The binder covers a mostly helical face of the target, where leucines, a valine and alanines form a greasy patch edged by threonines, a lysine and an aspartate. The target is the Na+-translocating membrane potential-generating system MpsC domain-containing protein from Chamaesiphon, and the binder is a nanobody. All structures here, and every change in binding, are computed predictions, not measurements.

Target sequence: MVNAELTVGQLERKLSQKLQALYKEKLGHRPSQITCKLFDQKVVIIIEDSITPTEQLLLATGDNRLAEQVRSNLDEAIAPYIRETIEQILEAKVEDLLIDATIETGRMAIVTVLADNPIARKIEATPKGKKLPKASAIPFS

Starting binder, the first template: QVQLVESGGGLVQAGGSLRLSCAASGFTSPIYAMAWYRQAPGKEREWVAAIILIGDELKYADSVKGRFTISRDNAKNTVYLQMNSLKPEDTAVYYCYVSDLRSYWGQGTQVTVSA

Co-folded model of the target and the binder:
Amino acid sequence: MVNAELTVGQLERKLSQKLQALYKEKLGHRPSQITCKLFDQKVVIIIEDSITPTEQLLLATGDNRLAEQVRSNLDEAIAPYIRETIEQILEAKVEDLLIDATIETGRMAIVTVLADNPIARKIEATPKGKKLPKASAIPFS
Amino acid sequence: QVQLVESGGGLVQAGGSLRLSCAASGFTSPIYAMAWYRQAPGKEREWVAAIILIGDELKYADSVKGRFTISRDNAKNTVYLQMNSLKPEDTAVYYCYVSDLRSYWGQGTQVTVSA
């Protein structure tokens, strides 16, 4: 399916679903929620409950410094897969990928800067001289 | 394909000993941690003992310190849990956990400690 037939909201949901699958496949854990928001040439991603059992164990035993080192290593190792997923779904090159986490709350944040705007279908409210919405592309509320 | 094969569970009288084994195979990435967790009926799964390979540390839950010993065969990816002075409250399904980029769980082995 060409991205020109998807709304921004549909792209955000598709990306969230693919990232959840990536985390399950690569980390063996599905986060409770992934929220993606596209604006301009940027993507903000918030991941809830992303902390692995190893990190939870280190926190429970008071070794916060080592838990942060584990998180840093995991983030570095998974970053290429996150980049690839974003590029495939949004059909745009990733220029910058910034990752950080608050381990004690289990929250992870990703800020992505894209080289180009993602292509997406807009929902038009005015009479047509350009694009006619297809029935399958009209959102339901 | 990663596989975790657990063995060594069973029924034992209080004060007795058991040794659990978990053979880990199929890893292509360095292992970060090897651990044992347990889950008693109606309880949440809890960690028991761990080898944190990236930090060269051994960890034990307070409830098992001095009674349980976690160890590893350096030539193999096999982790052991020696359980001594067993108590009825140690009754649970014991799970092997191994981690690299991904978290892997064994299917569990039952340990039952009778009074």

Residues are numbered sequentially along each chain, not by an antibody scheme. In the starting model, binder residues Ala50 and Ile52 (CDR2) and Trp47 (framework) cover target Leu57, with Ile52 also reaching Leu58 and Trp47 reaching Thr61. Ile54 (CDR2) and Tyr32 (CDR1) sit on target Val70. CDR3 spans the rest: Tyr97 at target Pro53 and Thr54, Leu101 at Leu74 and Ala77, and Arg102 at Lys26 and Leu27. Framework residues Tyr37 and Trp105 also meet Pro53.

## Mutant 1: L101F

Leu101, in CDR3, packs against target Leu74 and Ala77. The mutation keeps the side chain nonpolar but makes it a larger aromatic ring. Computed binding goes down, and the template stays as it is. The model gives no reliable placement for Phe101, so its contacts cannot be read; the extra bulk may be hard to fit here.

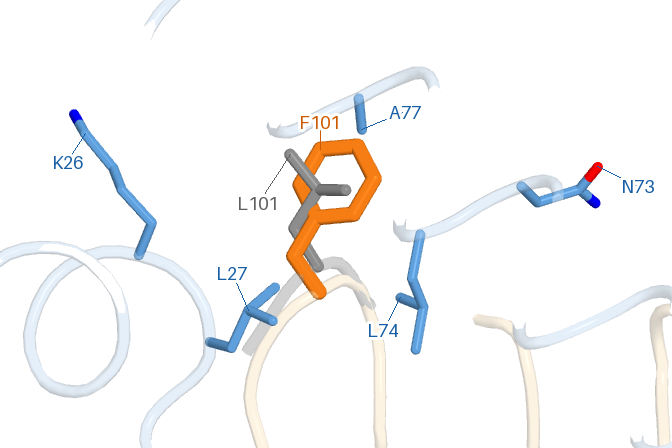
Close-up of L101F, with the old side chain gray, the new one orange and target residues, including Leu74 and Ala77, blue. These views use one predicted model apiece and draw its polar contacts as dashes; the text counts only contacts that most of the models share.

## Mutant 2: S29G

Ser29 lies in CDR1 and has no lasting contact with the target. The mutation removes its small polar side chain. Computed binding stays about level, so the template is kept. Gly29 makes no lasting contact either, which fits a position that contributes little directly.

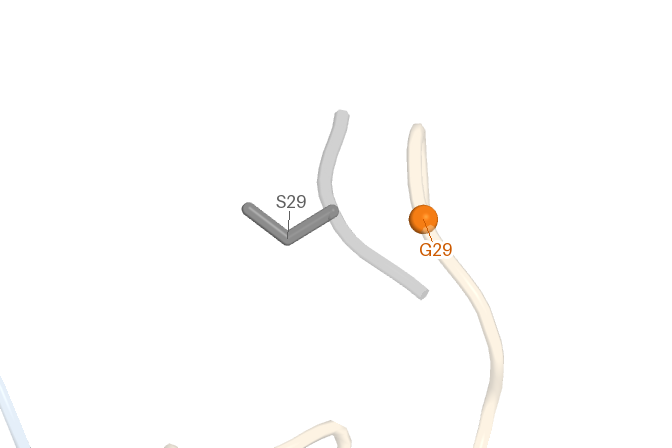
Close-up of S29G, where no target residue is near enough to be drawn.

## Mutant 3: A50W/I54L/G55P/E57V

Four CDR2 residues change together. Ala50 packs on target Leu57, Ile54 packs on Val70, Gly55 only grazes Leu66, and Glu57 sits near Asp63, a residue of like charge. Computed binding goes down sharply, and the template is unchanged. No trustworthy pose emerges, so the contacts cannot say which mutation does the harm. Replacing a small alanine with a bulky tryptophan at a packed position is one plausible contributor.

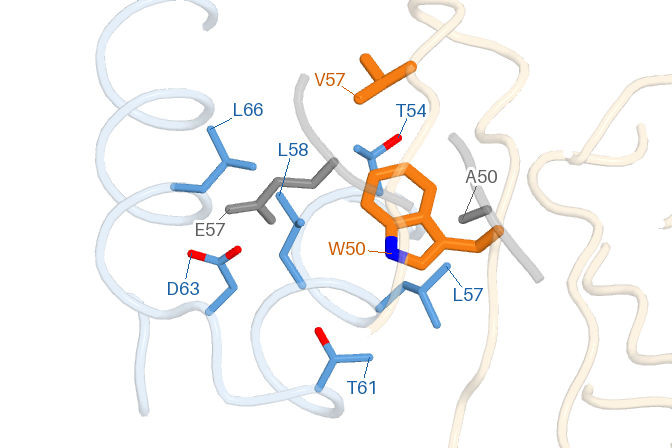
Close-up of A50W and E57V, with target residues including Leu57, Thr61 and Asp63.

## Mutant 4: G55I/Y97G/L101M/R102L

This mutant alters one CDR2 residue and three in CDR3. Gly55 grazes target Leu66. Tyr97 packs on Pro53 and hydrogen-bonds to Thr54, both to its backbone and to its side chain. Leu101 covers Leu74 and Ala77, while Arg102 packs on Lys26 and Leu27 and hydrogen-bonds to the backbone of Glu25. Computed binding is about the same, and the template carries on. The binder now sits differently on the target: Ile55 packs on Leu66, Gln69 and Val70, Gly97 and Met101 have no lasting contact, and Leu102 only skims Pro53. The new nonpolar contacts of Ile55 may offset some of what CDR3 loses, but the shifted pose prevents a residue-by-residue comparison.

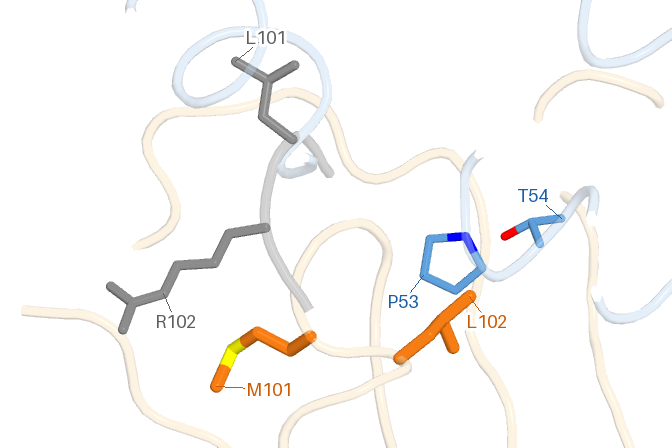
Close-up of R102L and L101M near target Pro53 and Thr54, with the old binder laid onto the new pose.

## Mutant 5: K59N/Y97V/R102V/S103V

Lys59, in CDR2, packs on target Thr61 and forms a salt bridge with Asp63. In CDR3, Tyr97 holds Pro53 and Thr54, Arg102 holds Lys26, Leu27 and the Glu25 backbone, and the backbone of Ser103 hydrogen-bonds to that of Leu27. Computed binding drops a long way, leaving the template in place. The new residues cannot be placed with confidence. Together the mutations remove two positive charges and an aromatic ring, a likely cost, though the share of each is unknown.

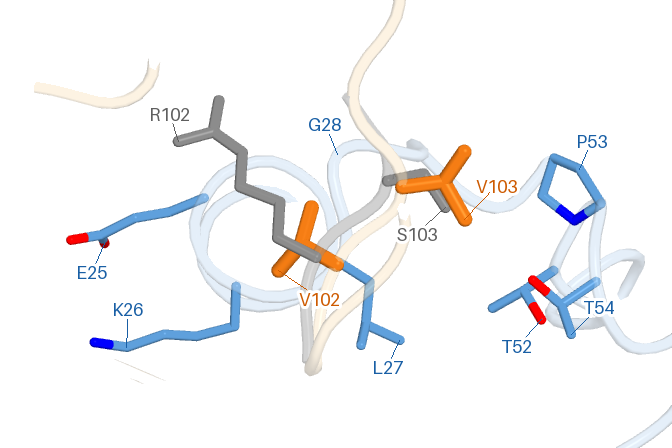
Close-up of R102V and S103V, laid onto the earlier pose, with target residues including Glu25, Lys26 and Leu27.

## Mutant 6: L101H

Here Leu101, which packs on target Leu74 and Ala77, becomes the more polar histidine. Computed binding is essentially unchanged, and the template remains. His101 makes only slight contact with Lys26, Leu27 and Leu74. Nearby, Arg102 no longer packs on Lys26, and the backbone bond between Ser103 and Leu27 disappears, while Tyr32 gains packing on Thr54 and Tyr97 gains packing on Leu57. These gains may roughly balance the losses.

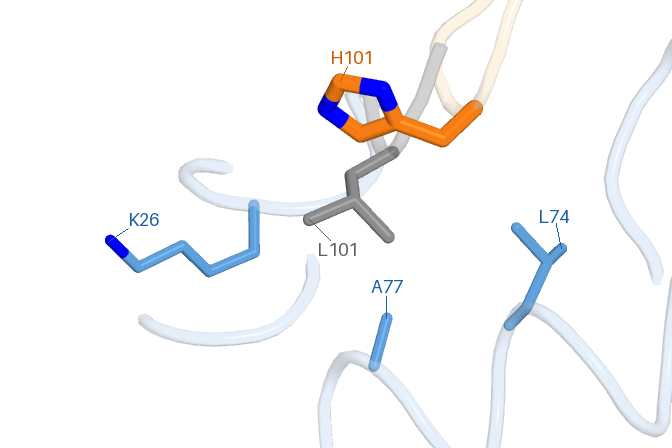
Close-up of L101H, with target residues Lys26, Leu74 and Ala77.

## Mutant 7: G55H/E57L/Y97I/L101H

The L101H mutation returns, now with three others. In the template, Gly55 grazes target Leu66, Glu57 faces the like charge of Asp63, Tyr97 packs on Pro53 and hydrogen-bonds to Thr54, and Leu101 covers Leu74 and Ala77. Computed binding goes far down, and the template is not replaced. There is no dependable pose to interpret. Since L101H alone leaves the prediction level, the added mutations, or their combination with it, probably matter; isoleucine, for one, cannot make the side-chain hydrogen bonds of Tyr97.

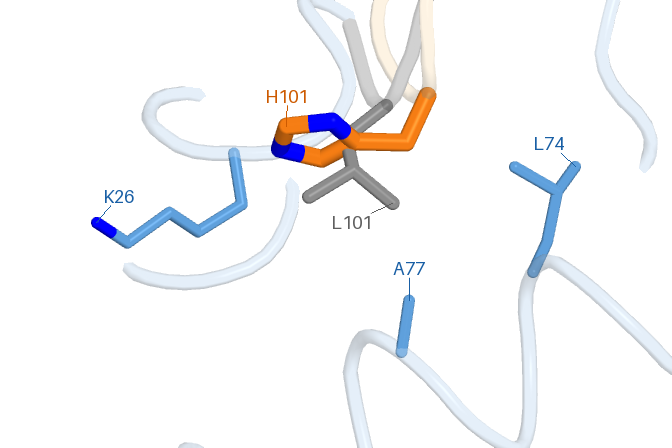
Close-up of L101H within the four-mutation variant, laid onto the earlier pose, with target residues Lys26, Leu74 and Ala77.

## Mutant 8: I52L/S99N/D100G/R102E

Ile52, in CDR2, packs on target Leu57 and Leu58. The other three residues are in CDR3: Ser99 skims Thr54, Asp100 skims Leu74, and Arg102 engages Glu25, Lys26 and Leu27. Computed binding falls heavily, so the template holds. The new side chains have no reliable placement, and the loss cannot be divided among the four. Reversing the charge at position 102, close to target Glu25, is a possible contributor.

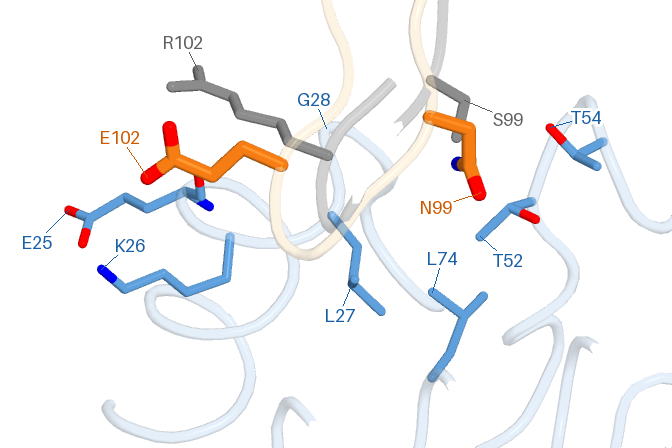
Close-up of R102E and S99N, with target residues including Glu25, Lys26, Leu27 and Thr54.

## Mutant 9: E57K

Glu57, in CDR2, lies close to target Asp63, and both are negative. The mutation reverses the binder's charge. Computed binding barely moves, and the template stays. Lys57 does form a salt bridge with Asp63. The template already pairs Lys59 with this aspartate, which may be why a second positive charge adds little.

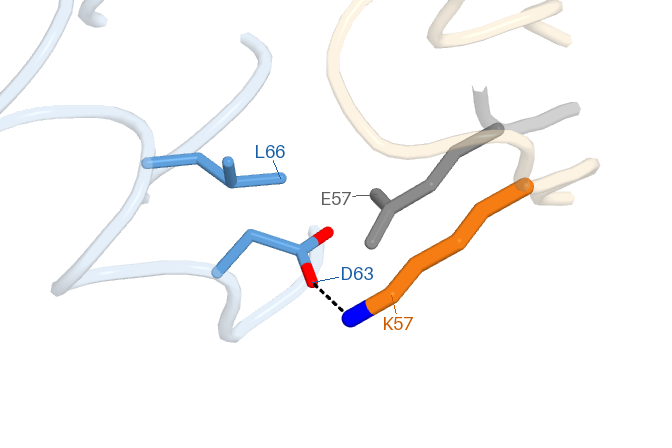
Close-up of E57K, with target residues Asp63 and Leu66.

## Mutant 10: R102V

Arg102, in CDR3, packs on target Lys26 and Leu27 and hydrogen-bonds to the backbone of Glu25. Valine is shorter, uncharged and nonpolar. Computed binding goes down, and the template is retained. Val102 still packs on Lys26 and Leu27, but the hydrogen bond to Glu25 is gone. Its loss probably accounts for at least part of the drop, since valine's side chain cannot form one.

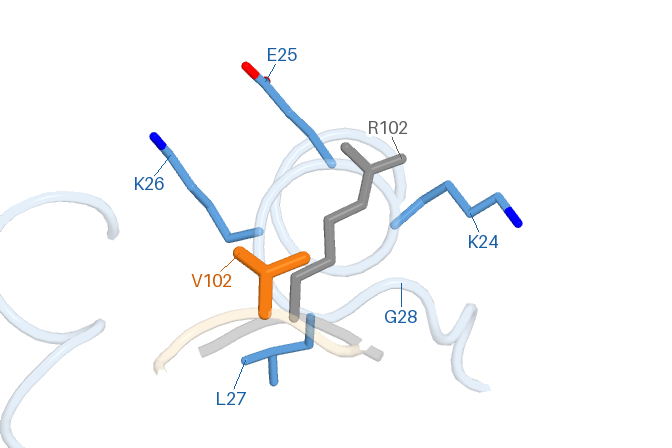
Close-up of R102V, with target residues including Glu25, Lys26 and Leu27.

## Mutant 11: D100H

Asp100 sits in CDR3 and makes only slight contact with target Leu74. The mutation trades a negative side chain for a larger ring. Computed binding declines, and the template is kept. His100 has no confident position, and the little that Asp100 touches does not explain the result.

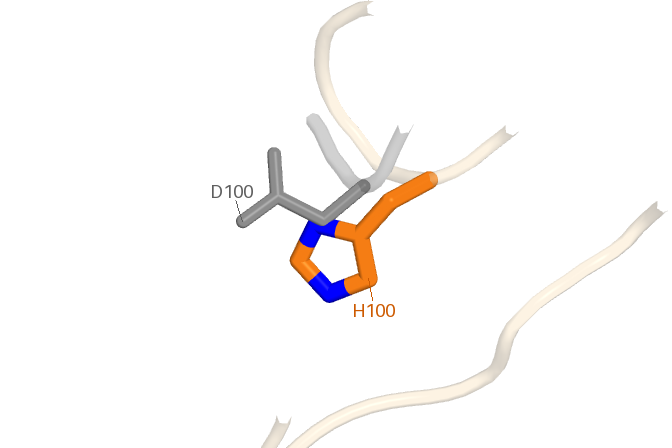
Close-up of D100H, where no target residue is near enough to be drawn.

## Mutant 12: A33K

Ala33, in CDR1, lightly touches target Thr54. Lysine puts a long, charged side chain in place of a methyl group. Computed binding plunges, and the template is unaltered. The model cannot settle where Lys33 goes. Its size and charge are probably a poor match for a position occupied by so small a residue.

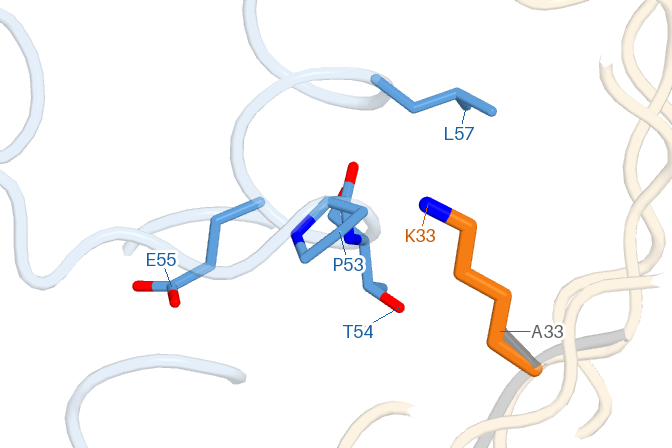
Close-up of A33K, laid onto the earlier pose, with target residues including Pro53, Thr54 and Leu57.

## Mutant 13: Y32W

Tyr32, in CDR1, packs on target Val70 and Asn73. Tryptophan offers a larger aromatic surface. Computed binding holds level, so the template does not change. Trp32 keeps both contacts and adds Leu74. One aromatic seems to serve much like the other here.

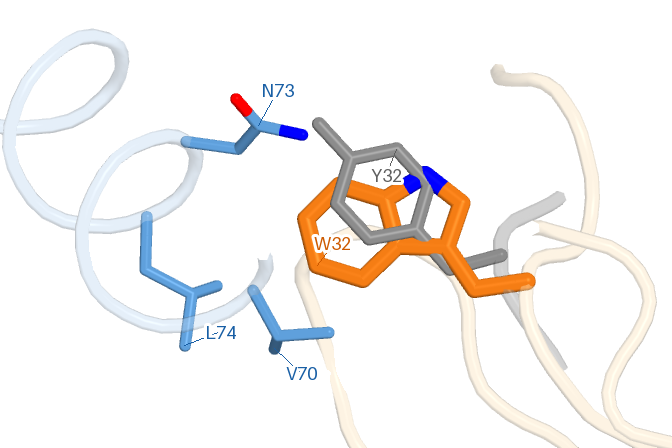
Close-up of Y32W, with target residues Val70, Asn73 and Leu74.

## Mutant 14: Y32W/E57Y/Y97F/S99T

Y32W appears again, with three companions. Tyr32 packs on target Val70 and Asn73, Glu57 is near Asp63, Tyr97 packs on Pro53 and hydrogen-bonds to Thr54, and Ser99 skims Thr54. Computed binding shows no clear change, and the template continues. Trp32 packs on Val70 and Leu74, Tyr57 packs on and hydrogen-bonds to Asp63, Phe97 packs on Pro53 and Leu57, and Thr99 packs on and hydrogen-bonds to Thr54. Tyr37 gains Leu57 and Ser103 gains a hydrogen bond to Thr54, but Ser103 loses its backbone bond to Leu27 and Trp105 its packing on Pro53. The exchange looks roughly even.

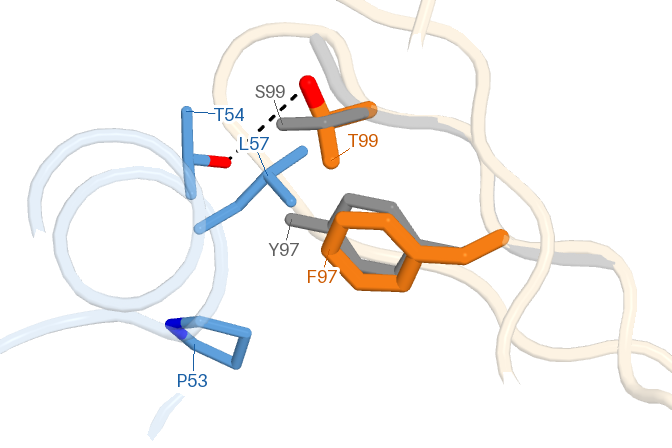
Close-up of Y97F and S99T near target Pro53, Thr54 and Leu57, with the old binder laid onto the new pose.

## Mutant 15: Y97G

Tyr97 alone is changed here, losing its whole side chain. In the template it packs on target Pro53 and hydrogen-bonds to both the backbone and the side chain of Thr54. Computed binding goes down by a large margin, and the template stands. No firm pose is predicted. Glycine can supply neither the ring nor the side-chain hydrogen bonds, which likely explains much of the loss.

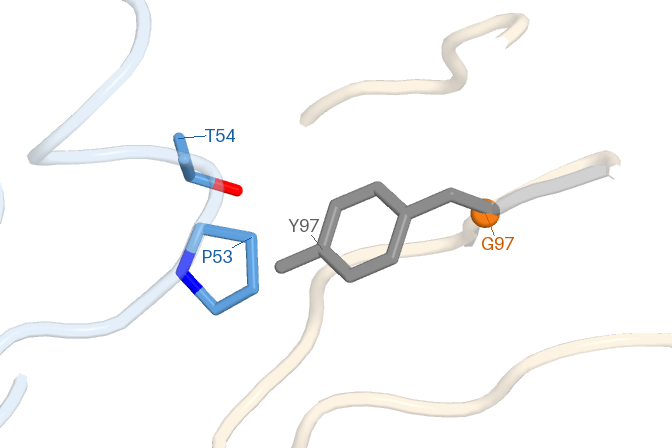
Close-up of Y97G, laid onto the earlier pose, with target residues Pro53 and Thr54.

## Mutant 16: A33V

Ala33 lightly touches target Thr54, and valine makes this CDR1 side chain slightly larger while keeping it nonpolar. Computed binding goes up, and this mutant becomes the template. Val33 grazes Leu57 as well as Thr54. The small addition of nonpolar surface beside a leucine is a likely reason.

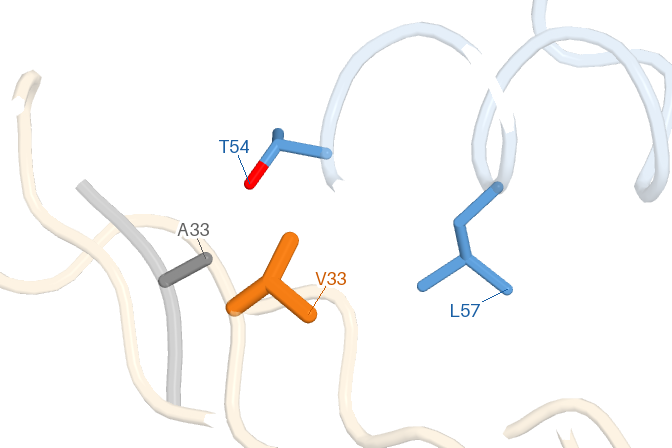
Close-up of A33V, with target residues Thr54 and Leu57.

## Mutant 17: P30D/D56N/S99N/S103D

The mutations are added to Val33. Pro30 (CDR1) and Asp56 (CDR2) have no lasting contact with the target. In CDR3, Ser99 now hydrogen-bonds to Thr54, and the backbone of Ser103 bonds to that of Leu27. Computed binding goes up again, and the four mutations are carried forward in a new template. Asp30 and Asn56 still touch nothing lasting. Asn99 keeps the hydrogen bond and also packs on Thr54; Asp103 keeps the backbone bond and also packs on Pro53; Ile52 gains packing on Leu57. The added CDR3 contacts may help, but no single mutation can be credited.

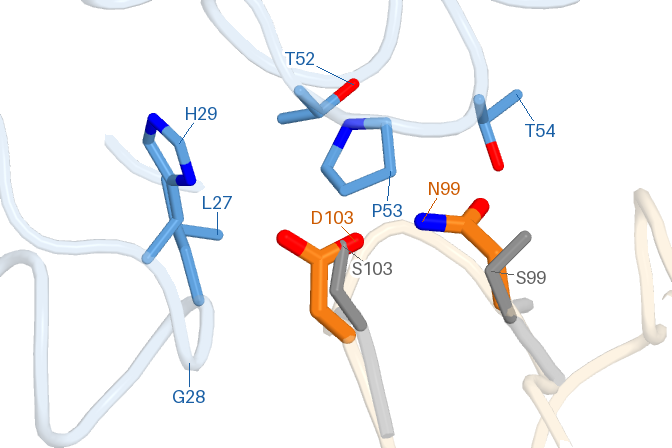
Close-up of S103D and S99N, with target residues including Leu27, Pro53 and Thr54.

## Mutant 18: Y32S/K59Y/L101F/D103E

In the current template, Tyr32 packs on target Val70 and hydrogen-bonds to Asn73, Lys59 packs on Thr61, Leu101 packs on Asn73 and Leu74, and Asp103 joins Leu27 through its backbone and packs on Pro53. Computed binding goes steeply down, and the template survives unchanged. The pose is too uncertain to give contacts. Loss of the aromatic ring at position 32 may contribute, as may the bulk of Phe101, but the mutations are not separated.

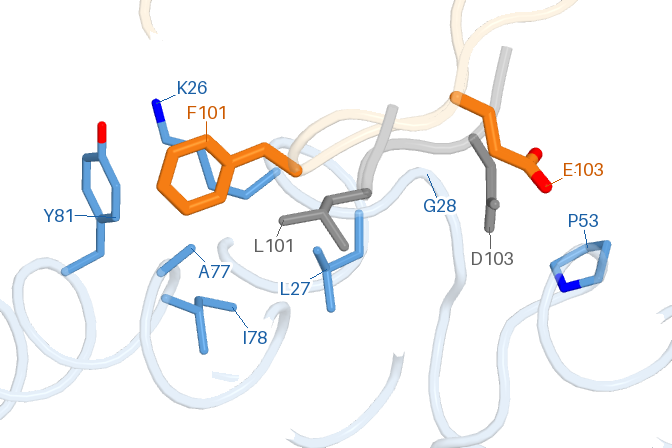
Close-up of L101F and D103E, with target residues including Lys26, Leu27, Pro53 and Ala77.

## The resulting design

The best design carries P30D/A33V/D56N/S99N/S103D. Its computed binding is far above that of the starting binder, although confidence in the predicted interface is only moderate.

Final binder: QVQLVESGGGLVQAGGSLRLSCAASGFTSDIYVMAWYRQAPGKEREWVAAIILIGNELKYADSVKGRFTISRDNAKNTVYLQMNSLKPEDTAVYYCYVNDLRDYWGQGTQVTVSA

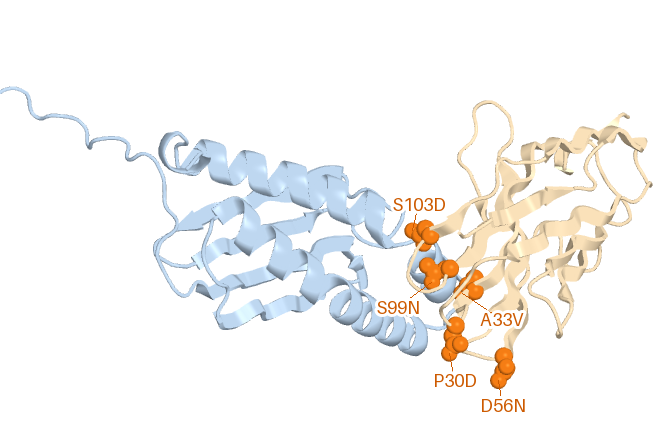
The whole final complex, with the target pale blue, the binder pale orange and the side chains that differ from the start shown as orange spheres.

## What this surface favors

The predictions favor a binder that covers target Leu57 with compact nonpolar side chains and holds Pro53 and Thr54 with an aromatic residue. Tyr97 is the clearest anchor: glycine alone costs a great deal. Phenylalanine is tolerated in one combination, and glycine in another only with a different pose. At position 33, valine is favored over alanine, and lysine is strongly disfavored.

Arginine is the better choice at position 102, where valine keeps the packing on Lys26 and Leu27 but loses ground. At position 32, tyrosine and tryptophan perform alike on Val70, while serine appears only in a failing combination. Position 101 prefers leucine to phenylalanine, yet accepts histidine when changed alone. Asp100 is better left than changed to histidine, for reasons the contacts do not show.

Near Asp63, lysine at position 57 is predicted to do no better than glutamate, despite its salt bridge. Asparagine at 99 and aspartate at 103 belong to a favorable set, but their separate effects remain untested. Bulk at position 50, and changes to Lys59, occur only in combinations that fall sharply, so caution there is reasonable but unproven.